# Editing a minibinder against a Corynebacterium lipoyl-binding domain

A phenylalanine on a β-strand is the most distinctive residue of the site studied here, on a lipoyl-binding domain-containing protein from Corynebacterium. The binder is a helical protein of 83 residues. All structures and binding effects described are model predictions, and experiments might show something different.

Target sequence: MIGPLNVYDSRTSDLTVCAGGSSRPGAVRVTLPFMDIFAPFAGHVRFEASDGQTVTTGDRLAVVEAVKVEAVVAAPGPGVVQRGSVEDFSRVDGGDLILRLTALPEPGQ

Starting binder: PDELLREVKEILRKSPERRRVLKNQIKQNREAAKELSPKDLEVMLINLLQIVGFSAAVIKAVLSARLDQMREIYDKVVDIVFN

Backbone model:
Amino acid sequence: MIGPLNVYDSRTSDLTVCAGGSSRPGAVRVTLPFMDIFAPFAGHVRFEASDGQTVTTGDRLAVVEAVKVEAVVAAPGPGVVQRGSVEDFSRVDGGDLILRLTALPEPGQ
Amino acid sequence: PDELLREVKEILRKSPERRRVLKNQIKQNREAAKELSPKDLEVMLINLLQIVGFSAAVIKAVLSARLDQMREIYDKVVDIVFN
Repeated sequence: MIGPLNVYDSRTSDLTVCAGGSSRPGAVRVTLPFMDIFAPFAGHVRFEASDGQTVTTGDRLAVVEAVKVEAVVAAPGPGVVQRGSVEDFSRVDGGDLILRLTALPEPGQ
Repeated sequence: PDELLREVKEILRKSPERRRVLKNQIKQNREAAKELSPKDLEVMLINLLQIVGFSAAVIKAVLSARLDQMREIYDKVVDIVFN
């Protein structure tokens, strides 16, 4: 038997149940807040930050290029870049999530 | 949005570094900003105002009810950043 409470895809429920059956201190994963970064309009995205790159406020993350305009997208705060499934030079629509930053405490206070 | 803009002004008064970053972003995106619809301008403002320290959710909540004023709000933010 695949003893997976995970099989019926009730992950939220399974997480709650597993918390009762496993050691919490060593099994609890810390979840950091995300800053969601969106394309300001439809176009092609060109990333300037690498996946896993540590950035600070104002660092350039990407450029979204349309026929007559382009916009630079910069980091709103310090964080680590997570470049999900959106590939370099791919087409995006306005309001699409193009990457996330895992927020960090301000580096180099 | 008057409360939000007042807070932006106060935060930027205390943080020349954030003001500098915002100036650079607005300059880099000046041409694009002229072409944006109110919905697209809202997205640009969400990205900009996160630099001040507001969460995207808070900014969306304030801005989404005022789509017809989006150009005016953007112009006020620019004025605050540069003046």

That phenylalanine, the target's Phe38, meets Val43 and Lys60 of the binder. From helix 3, the binder's Asn47 and Gln50 hydrogen-bond to the target backbone at Phe38 and Asp36. From helix 2, Gln25 and Asn29 bond to the target backbone at Val72. Nonpolar contacts extend to the target's Pro40, Phe41, Val69, Ala74 and Pro76.

A script chooses the edits, all of which are in the binder. Each mutant is made from and compared with the template, the best design up to that point.

## Q28M and N47V

The paired edits Q28M and N47V are predicted to weaken binding to the target. In the template, Gln28 rests on the target's Val72 and Asn47 bonds to the backbone of its Phe38. The mutant has no reliable docked position. Valine cannot form that side-chain hydrogen bond, a plausible cause, although Met28 may also contribute. The template is unchanged.

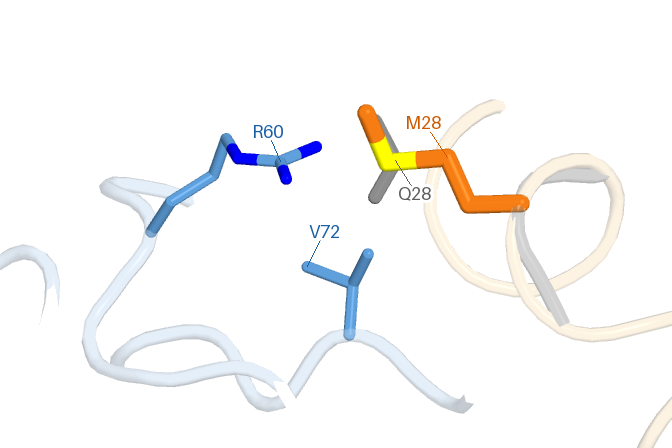
Q28M, overlaid on the earlier pose near the target's Arg60 and Val72, with the old side chain gray, the new one orange and target residues blue. The close-ups each come from a single predicted structure, whose polar contacts are dashed; some don't hold up in repeat predictions, and the text doesn't count them.

## Q25R and E35N

Introduced into the binder, Q25R and E35N give a predicted affinity that is roughly conserved. The pose shifts, and Arg25 bonds to the target backbone at Gly58 instead of Val72 while lying against Val72 and Ala74. Asn35 lacks the contact Glu35 makes with the target's Val69. The longer arginine seems to trade one backbone partner for another, and neither edit is kept.

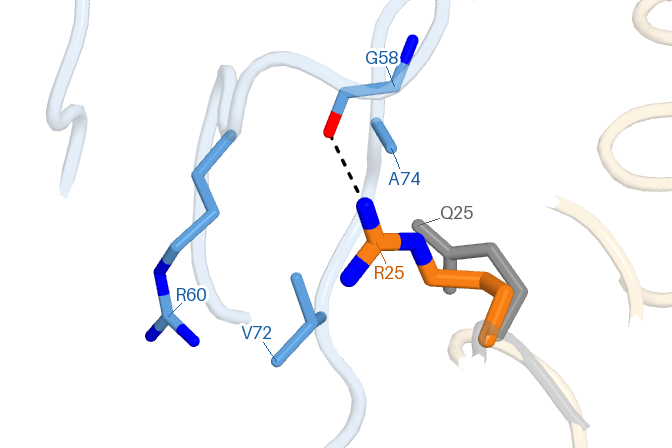
Q25R, with the old binder overlaid on the new pose, near the target's Gly58, Arg60, Val72 and Ala74.

## D40S and N47A

The modelled grip of the D40S/N47A mutant is looser than the template's. The binder's Asp40 normally touches the target's Phe41, but with both side chains shortened the binder's position becomes uncertain. Losing Asn47 again accompanies a decline, suggesting that its amide matters, though neither mutant isolates it. Both edits are dropped.

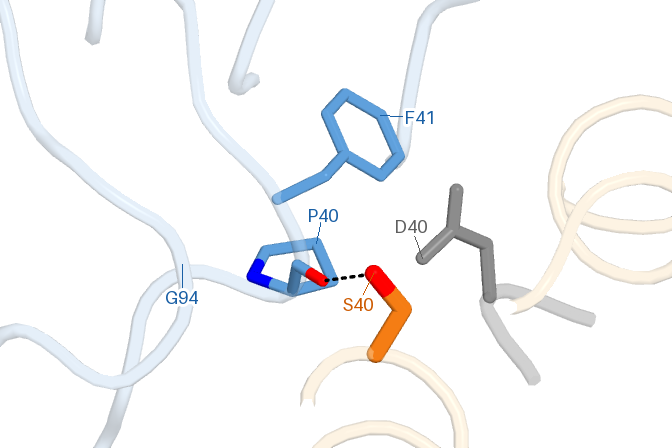
D40S beside the target's Pro40, Phe41 and Gly94.

## D40T and V43L

The helix 3 edits D40T and V43L greatly weaken predicted binding. In the template, these positions cover the target's Phe38, Pro40 and Phe41, whereas the mutant's placement is uncertain. Leucine may be too long for the space Val43 fills, but the threonine could equally be responsible. The template stands.

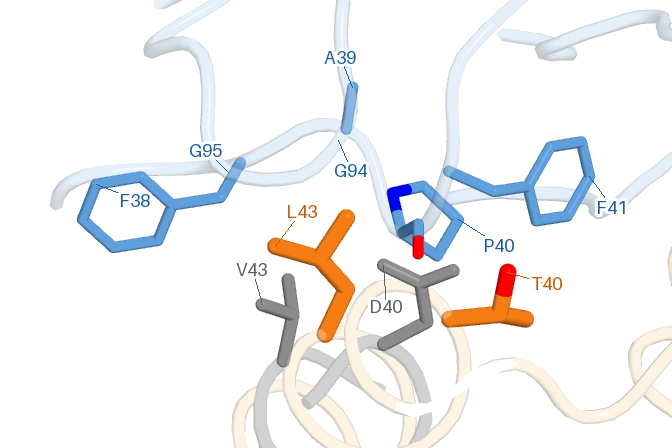
V43L and D40T, overlaid on the earlier pose near the target's Phe38, Pro40 and Phe41.

## N29V

On its own, N29V gives a computed affinity that is severely compromised. Asn29 lies against the target's Ala71 and bonds to the backbone of Val72, and no dependable pose remains without it. An exposed strand backbone offers polar groups that an amide can satisfy and valine can only cover, which probably explains the loss. Asn29 is retained.

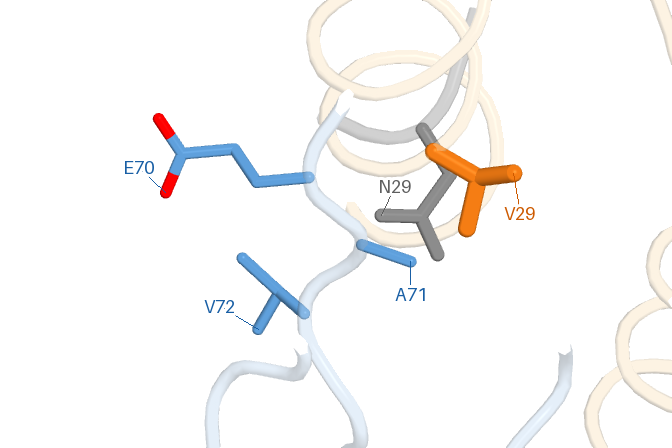
N29V, overlaid on the earlier pose beside the target's Glu70, Ala71 and Val72.

## R66F

The R66F mutant is predicted to hold the target more tightly. Neither arginine nor phenylalanine at this loop position makes a lasting target contact, although the binder's Ala56 now meets the target's Phe38. The effect is presumably indirect, perhaps through the binder's own packing. This mutant becomes the template.

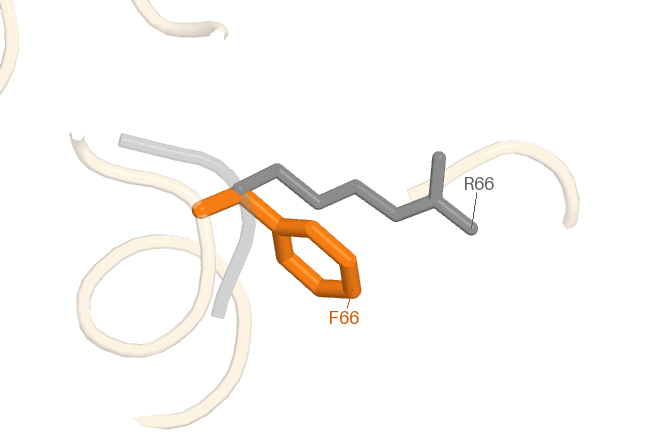
R66F, with no target residue near enough to draw.

## Q28F, D40W and I51V

Together, Q28F, D40W and I51V sharply weaken predicted binding. The original residues touch the target's Val72, Phe41 and Pro76, respectively, but the mutant cannot be placed reliably. Two large rings may crowd the interface while valine withdraws a carbon from it. Their effects cannot be separated, and all are discarded.

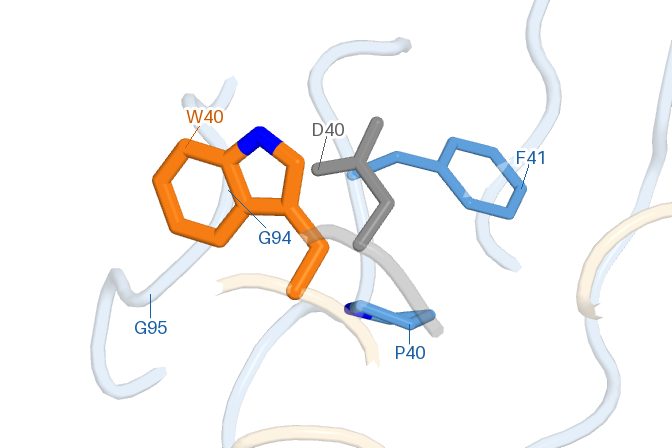
D40W near the target's Pro40, Phe41, Gly94 and Gly95.

## Q25F and I46Y

With Q25F and I46Y, the expected affinity is compromised. Phe25 only grazes the target's Val72 and Ala74 and lacks the backbone bond of Gln25. Tyr46 meets the target's Phe38 as Ile46 does, but the binder's Ala56 loses that contact. One or both rings may fit poorly, and neither is kept.

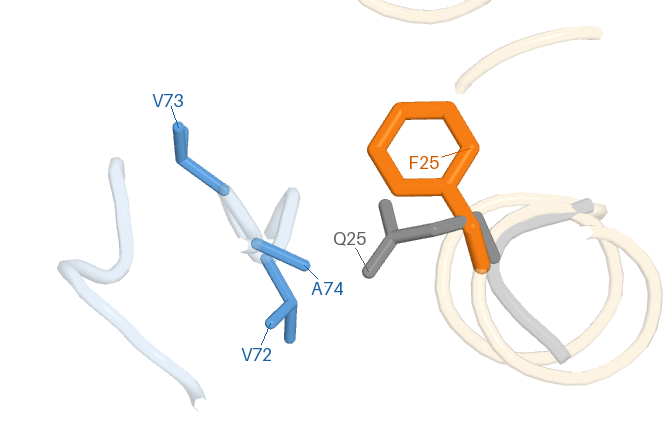
Q25F beside the target's Val72, Val73 and Ala74.

## L48Q and V58S

The L48Q/V58S mutant has a tighter computed grip than the template. These positions, in helices 3 and 4, turn from nonpolar to polar without touching the target consistently in either form. The contacts do not explain the gain. Both edits enter the template.

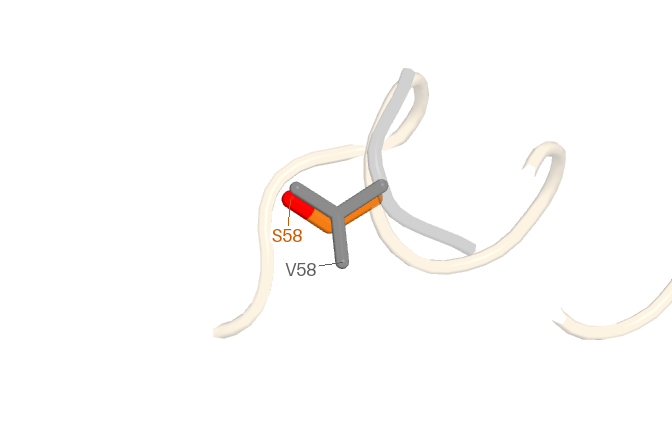
V58S, with no target residue close enough to show.

## N29D, E35K and D40Y

Combining N29D, E35K and D40Y is predicted to weaken binding greatly. The template uses these positions against the target's Ala71 and Val72, Val69, and Pro40 and Phe41, whereas the mutant has no trustworthy pose. Aspartate keeps asparagine's shape but loses its hydrogen-bond donor, so it may fail at the strand as valine does. The other edits could contribute, and none is adopted.

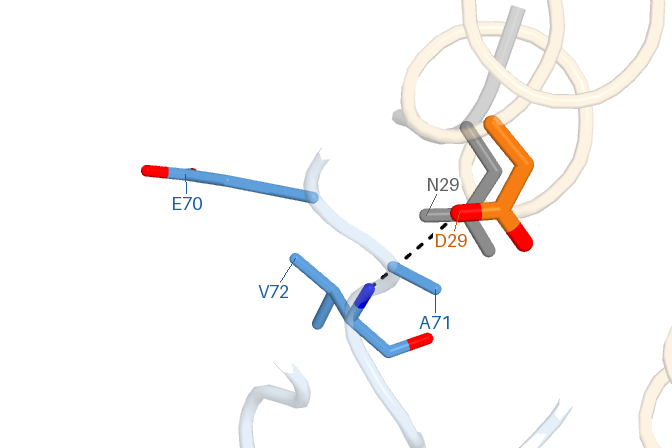
N29D near the target's Glu70, Ala71 and Val72.

## V21I and M44F

Introduced together, V21I and M44F give a much lower modelled affinity. Ile21 keeps valine's contact with the target's Thr57, but Phe44 scarcely reaches Pro40, on which Met44 rests. The binder's Ala32 gains a contact with the target's Val69. A rigid ring may follow the proline less well than flexible methionine, though the edit at 21 could also matter. Both are dropped.

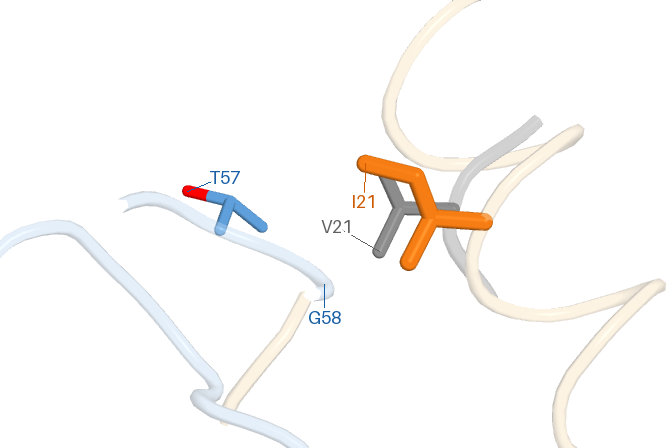
V21I beside the target's Thr57 and Gly58.

## Q28Y, L36V and I51L

The predicted hold of the Q28Y/L36V/I51L mutant is far looser than before. Each position keeps its target partner, Val72, Phe41 and Pro76 respectively, yet the pose shifts. The altered shapes may seat the binder less well against the same residues. The template is retained.

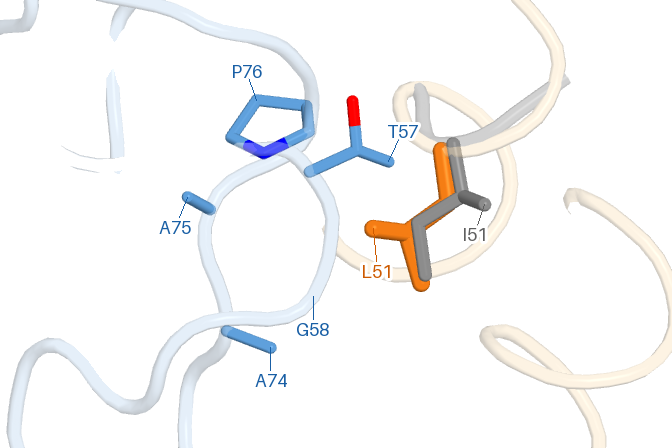
I51L, with the old binder overlaid on the new pose, near the target's Thr57, Ala74 and Pro76.

## N24R

The helix 2 edit N24R leaves predicted binding about as it is. Neither asparagine nor the longer, charged arginine finds a steady target partner here, consistent with the lack of effect. It is not adopted.

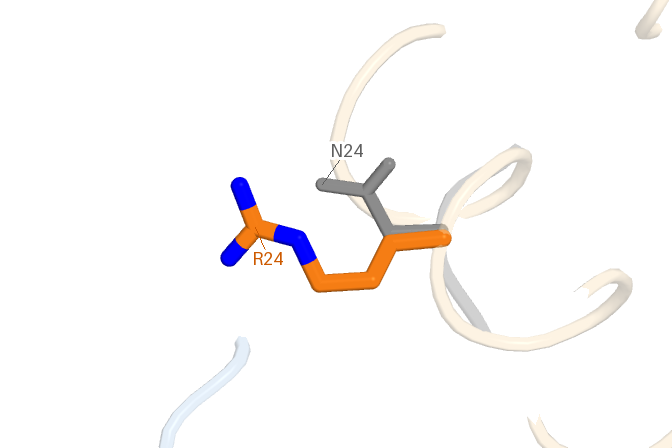
N24R, with no target residue within drawing distance.

## D68G

With D68G, the computed affinity is essentially conserved. This binder loop position has no persistent target contact before or after, so its charge appears dispensable. The template keeps Asp68.

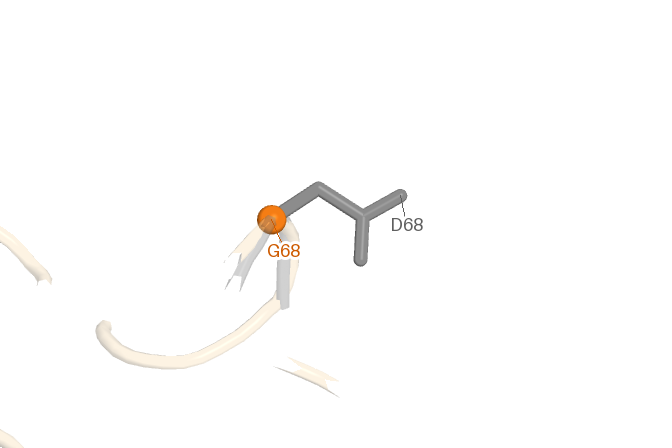
D68G, with the old binder overlaid on the new pose and no target residue nearby.

## V43T

The V43T mutant's modelled grip is hardly tighter or looser than before. Threonine preserves valine's contacts with the target's Phe38 and Pro40, losing only Gly95. The two side chains share a small, branched shape, suggesting that shape matters more here than strict hydrophobicity. Val43 stays.

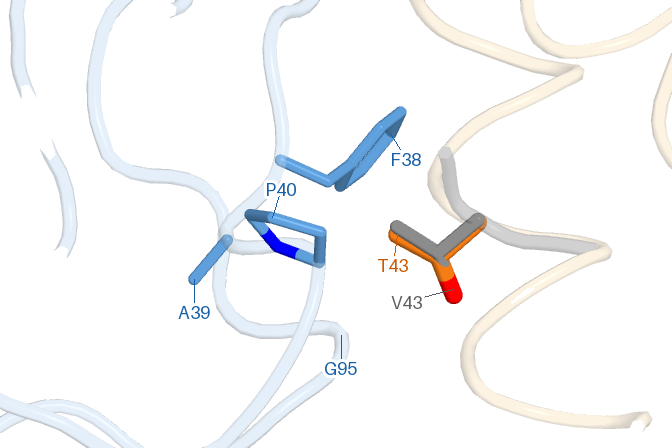
V43T among the target's Phe38, Ala39, Pro40 and Gly95.

## Q25V and E35K

The edits Q25V and E35K leave expected binding nearly unchanged. In this template Gln25 only rests on the target's Ala74, which Val25 just brushes. Lys35 exchanges glutamate's contact with the target's Val69 for a backbone bond at Lys68, and the binder's Gln28 gains a bond to the target's Arg60. Gains and losses may cancel, and neither edit is kept.

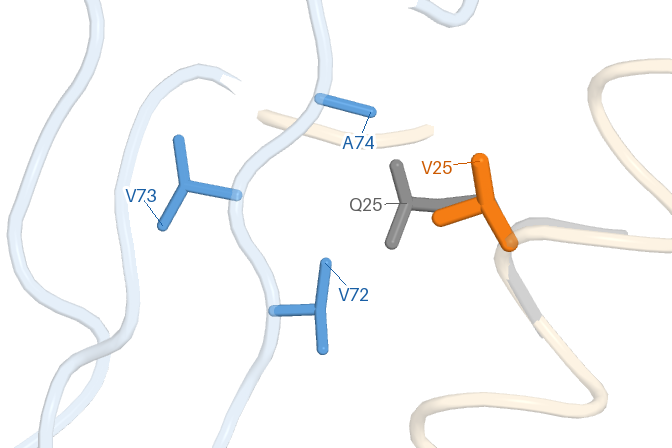
Q25V near the target's Val72, Val73 and Ala74.

## Q25N, L36W and I46L

With Q25N, L36W and I46L, predicted affinity is badly compromised. Asn25 adds a bond to the target's Val72 backbone, and Leu46 still meets Phe38. Trp36 extends leucine's contact with the target's Phe41 to Val69, Ala71 and the Glu70 backbone, while the binder's Asn29 loses Ala71. Tryptophan may be crowding that asparagine, so added contacts need not mean a better fit. All three are discarded.

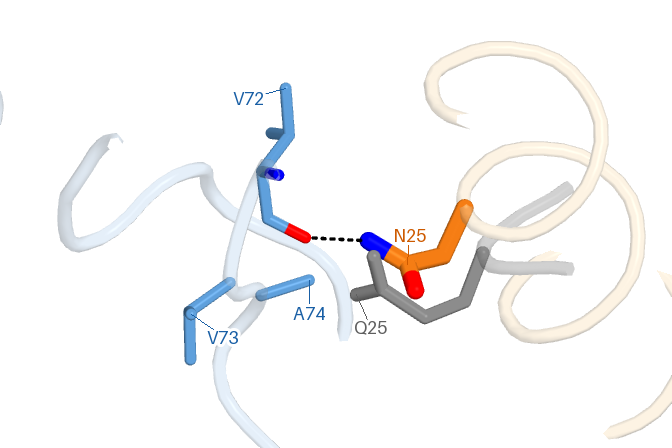
Q25N beside the target's Val72, Val73 and Ala74.

## L12A, N24R and S55P

The L12A/N24R/S55P mutant is predicted to grip the target more tightly. Arg24 now bonds to the target backbone at Gly58, and the binder's Val21 and Ile51 gain contacts with Gly58 and Thr57, respectively. Positions 12 and 55 remain without steady contacts. Because N24R alone is neutral, its companions may help indirectly, perhaps through proline stiffening its loop. All three join the template.

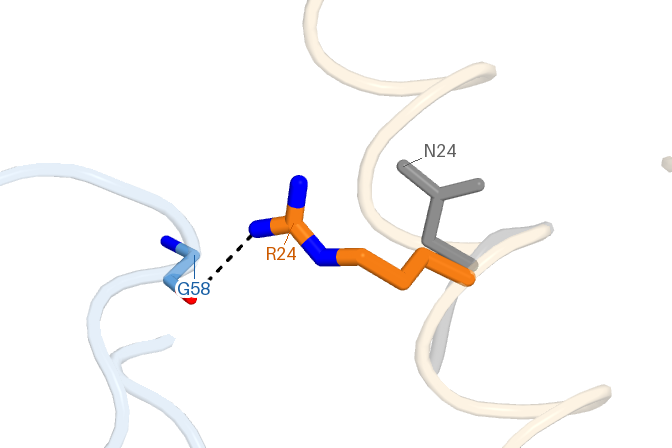
N24R beside the target's Gly58.

## S37R and F54M

The loop edits S37R and F54M strengthen computed binding. Neither position steadily touches the target before or after. The binder's Asp40, Val43 and Asn47 even lose packing against the target's Phe41, Gly95 and Phe38, respectively, although Asn47 keeps its backbone bond. The contacts leave the gain unexplained. Both edits are kept.

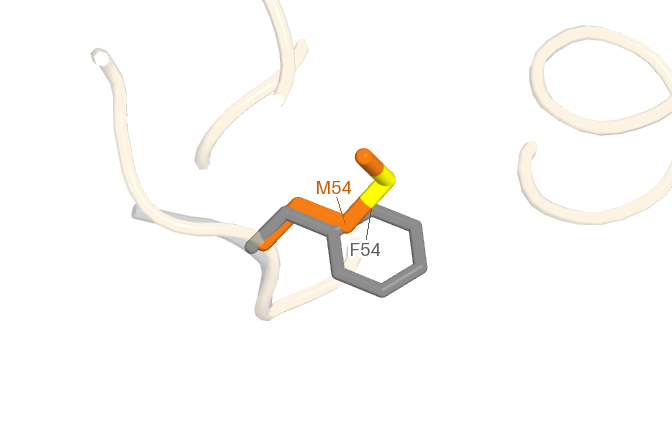
F54M, with no target residue near enough to show.

## The resulting design and what the target favors

This last mutant is the best overall, with far better predicted binding than the start and a confidently modelled interface. It carries L12A, N24R, S37R, L48Q, F54M, S55P, V58S and R66F.

Final binder: PDELLREVKEIARKSPERRRVLKRQIKQNREAAKELRPKDLEVMLINQLQIVGMPAASIKAVLSAFLDQMREIYDKVVDIVFN

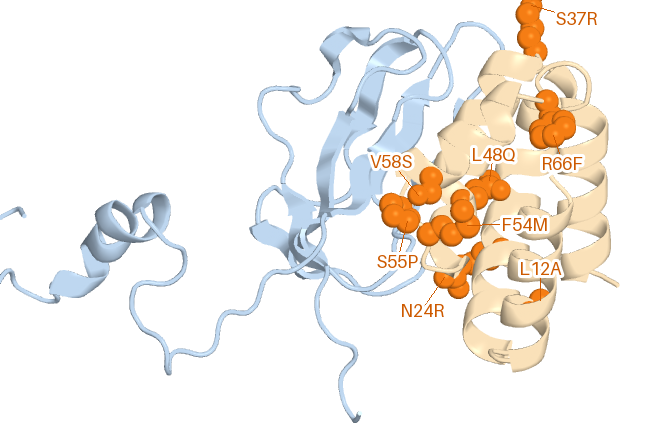
The final complex, with the target pale blue, the binder pale orange and side chains that differ from the start as orange spheres.

The predictions favor amides facing the target's strand backbone: the binder's Asn29 at Val72, Asn47 at Phe38 and Gln50 at Asp36. Only Asn29 is tested alone, and Gln50 is never edited. At the rim, the binder's Arg24 bonds to the target's Gly58 and Arg18 forms a salt bridge with its Glu106.

Around these bonds, the predictions favor modest aliphatic side chains. The binder's Val43, Ile46 and Ala56 cover the target's Phe38, Leu36 meets Phe41, and Val21 and Ile51 span Thr57, Gly58 and Pro76. Position 43 also accepts threonine, and positions 25 and 35 tolerate some variety.

The changes to avoid are removing either asparagine's amide and putting aromatic rings directly into the interface. Every mutant with such a ring fares worse, as does every replacement of Asp40, though always alongside other edits. The predicted gains come from preserving the central contacts while editing positions outside them.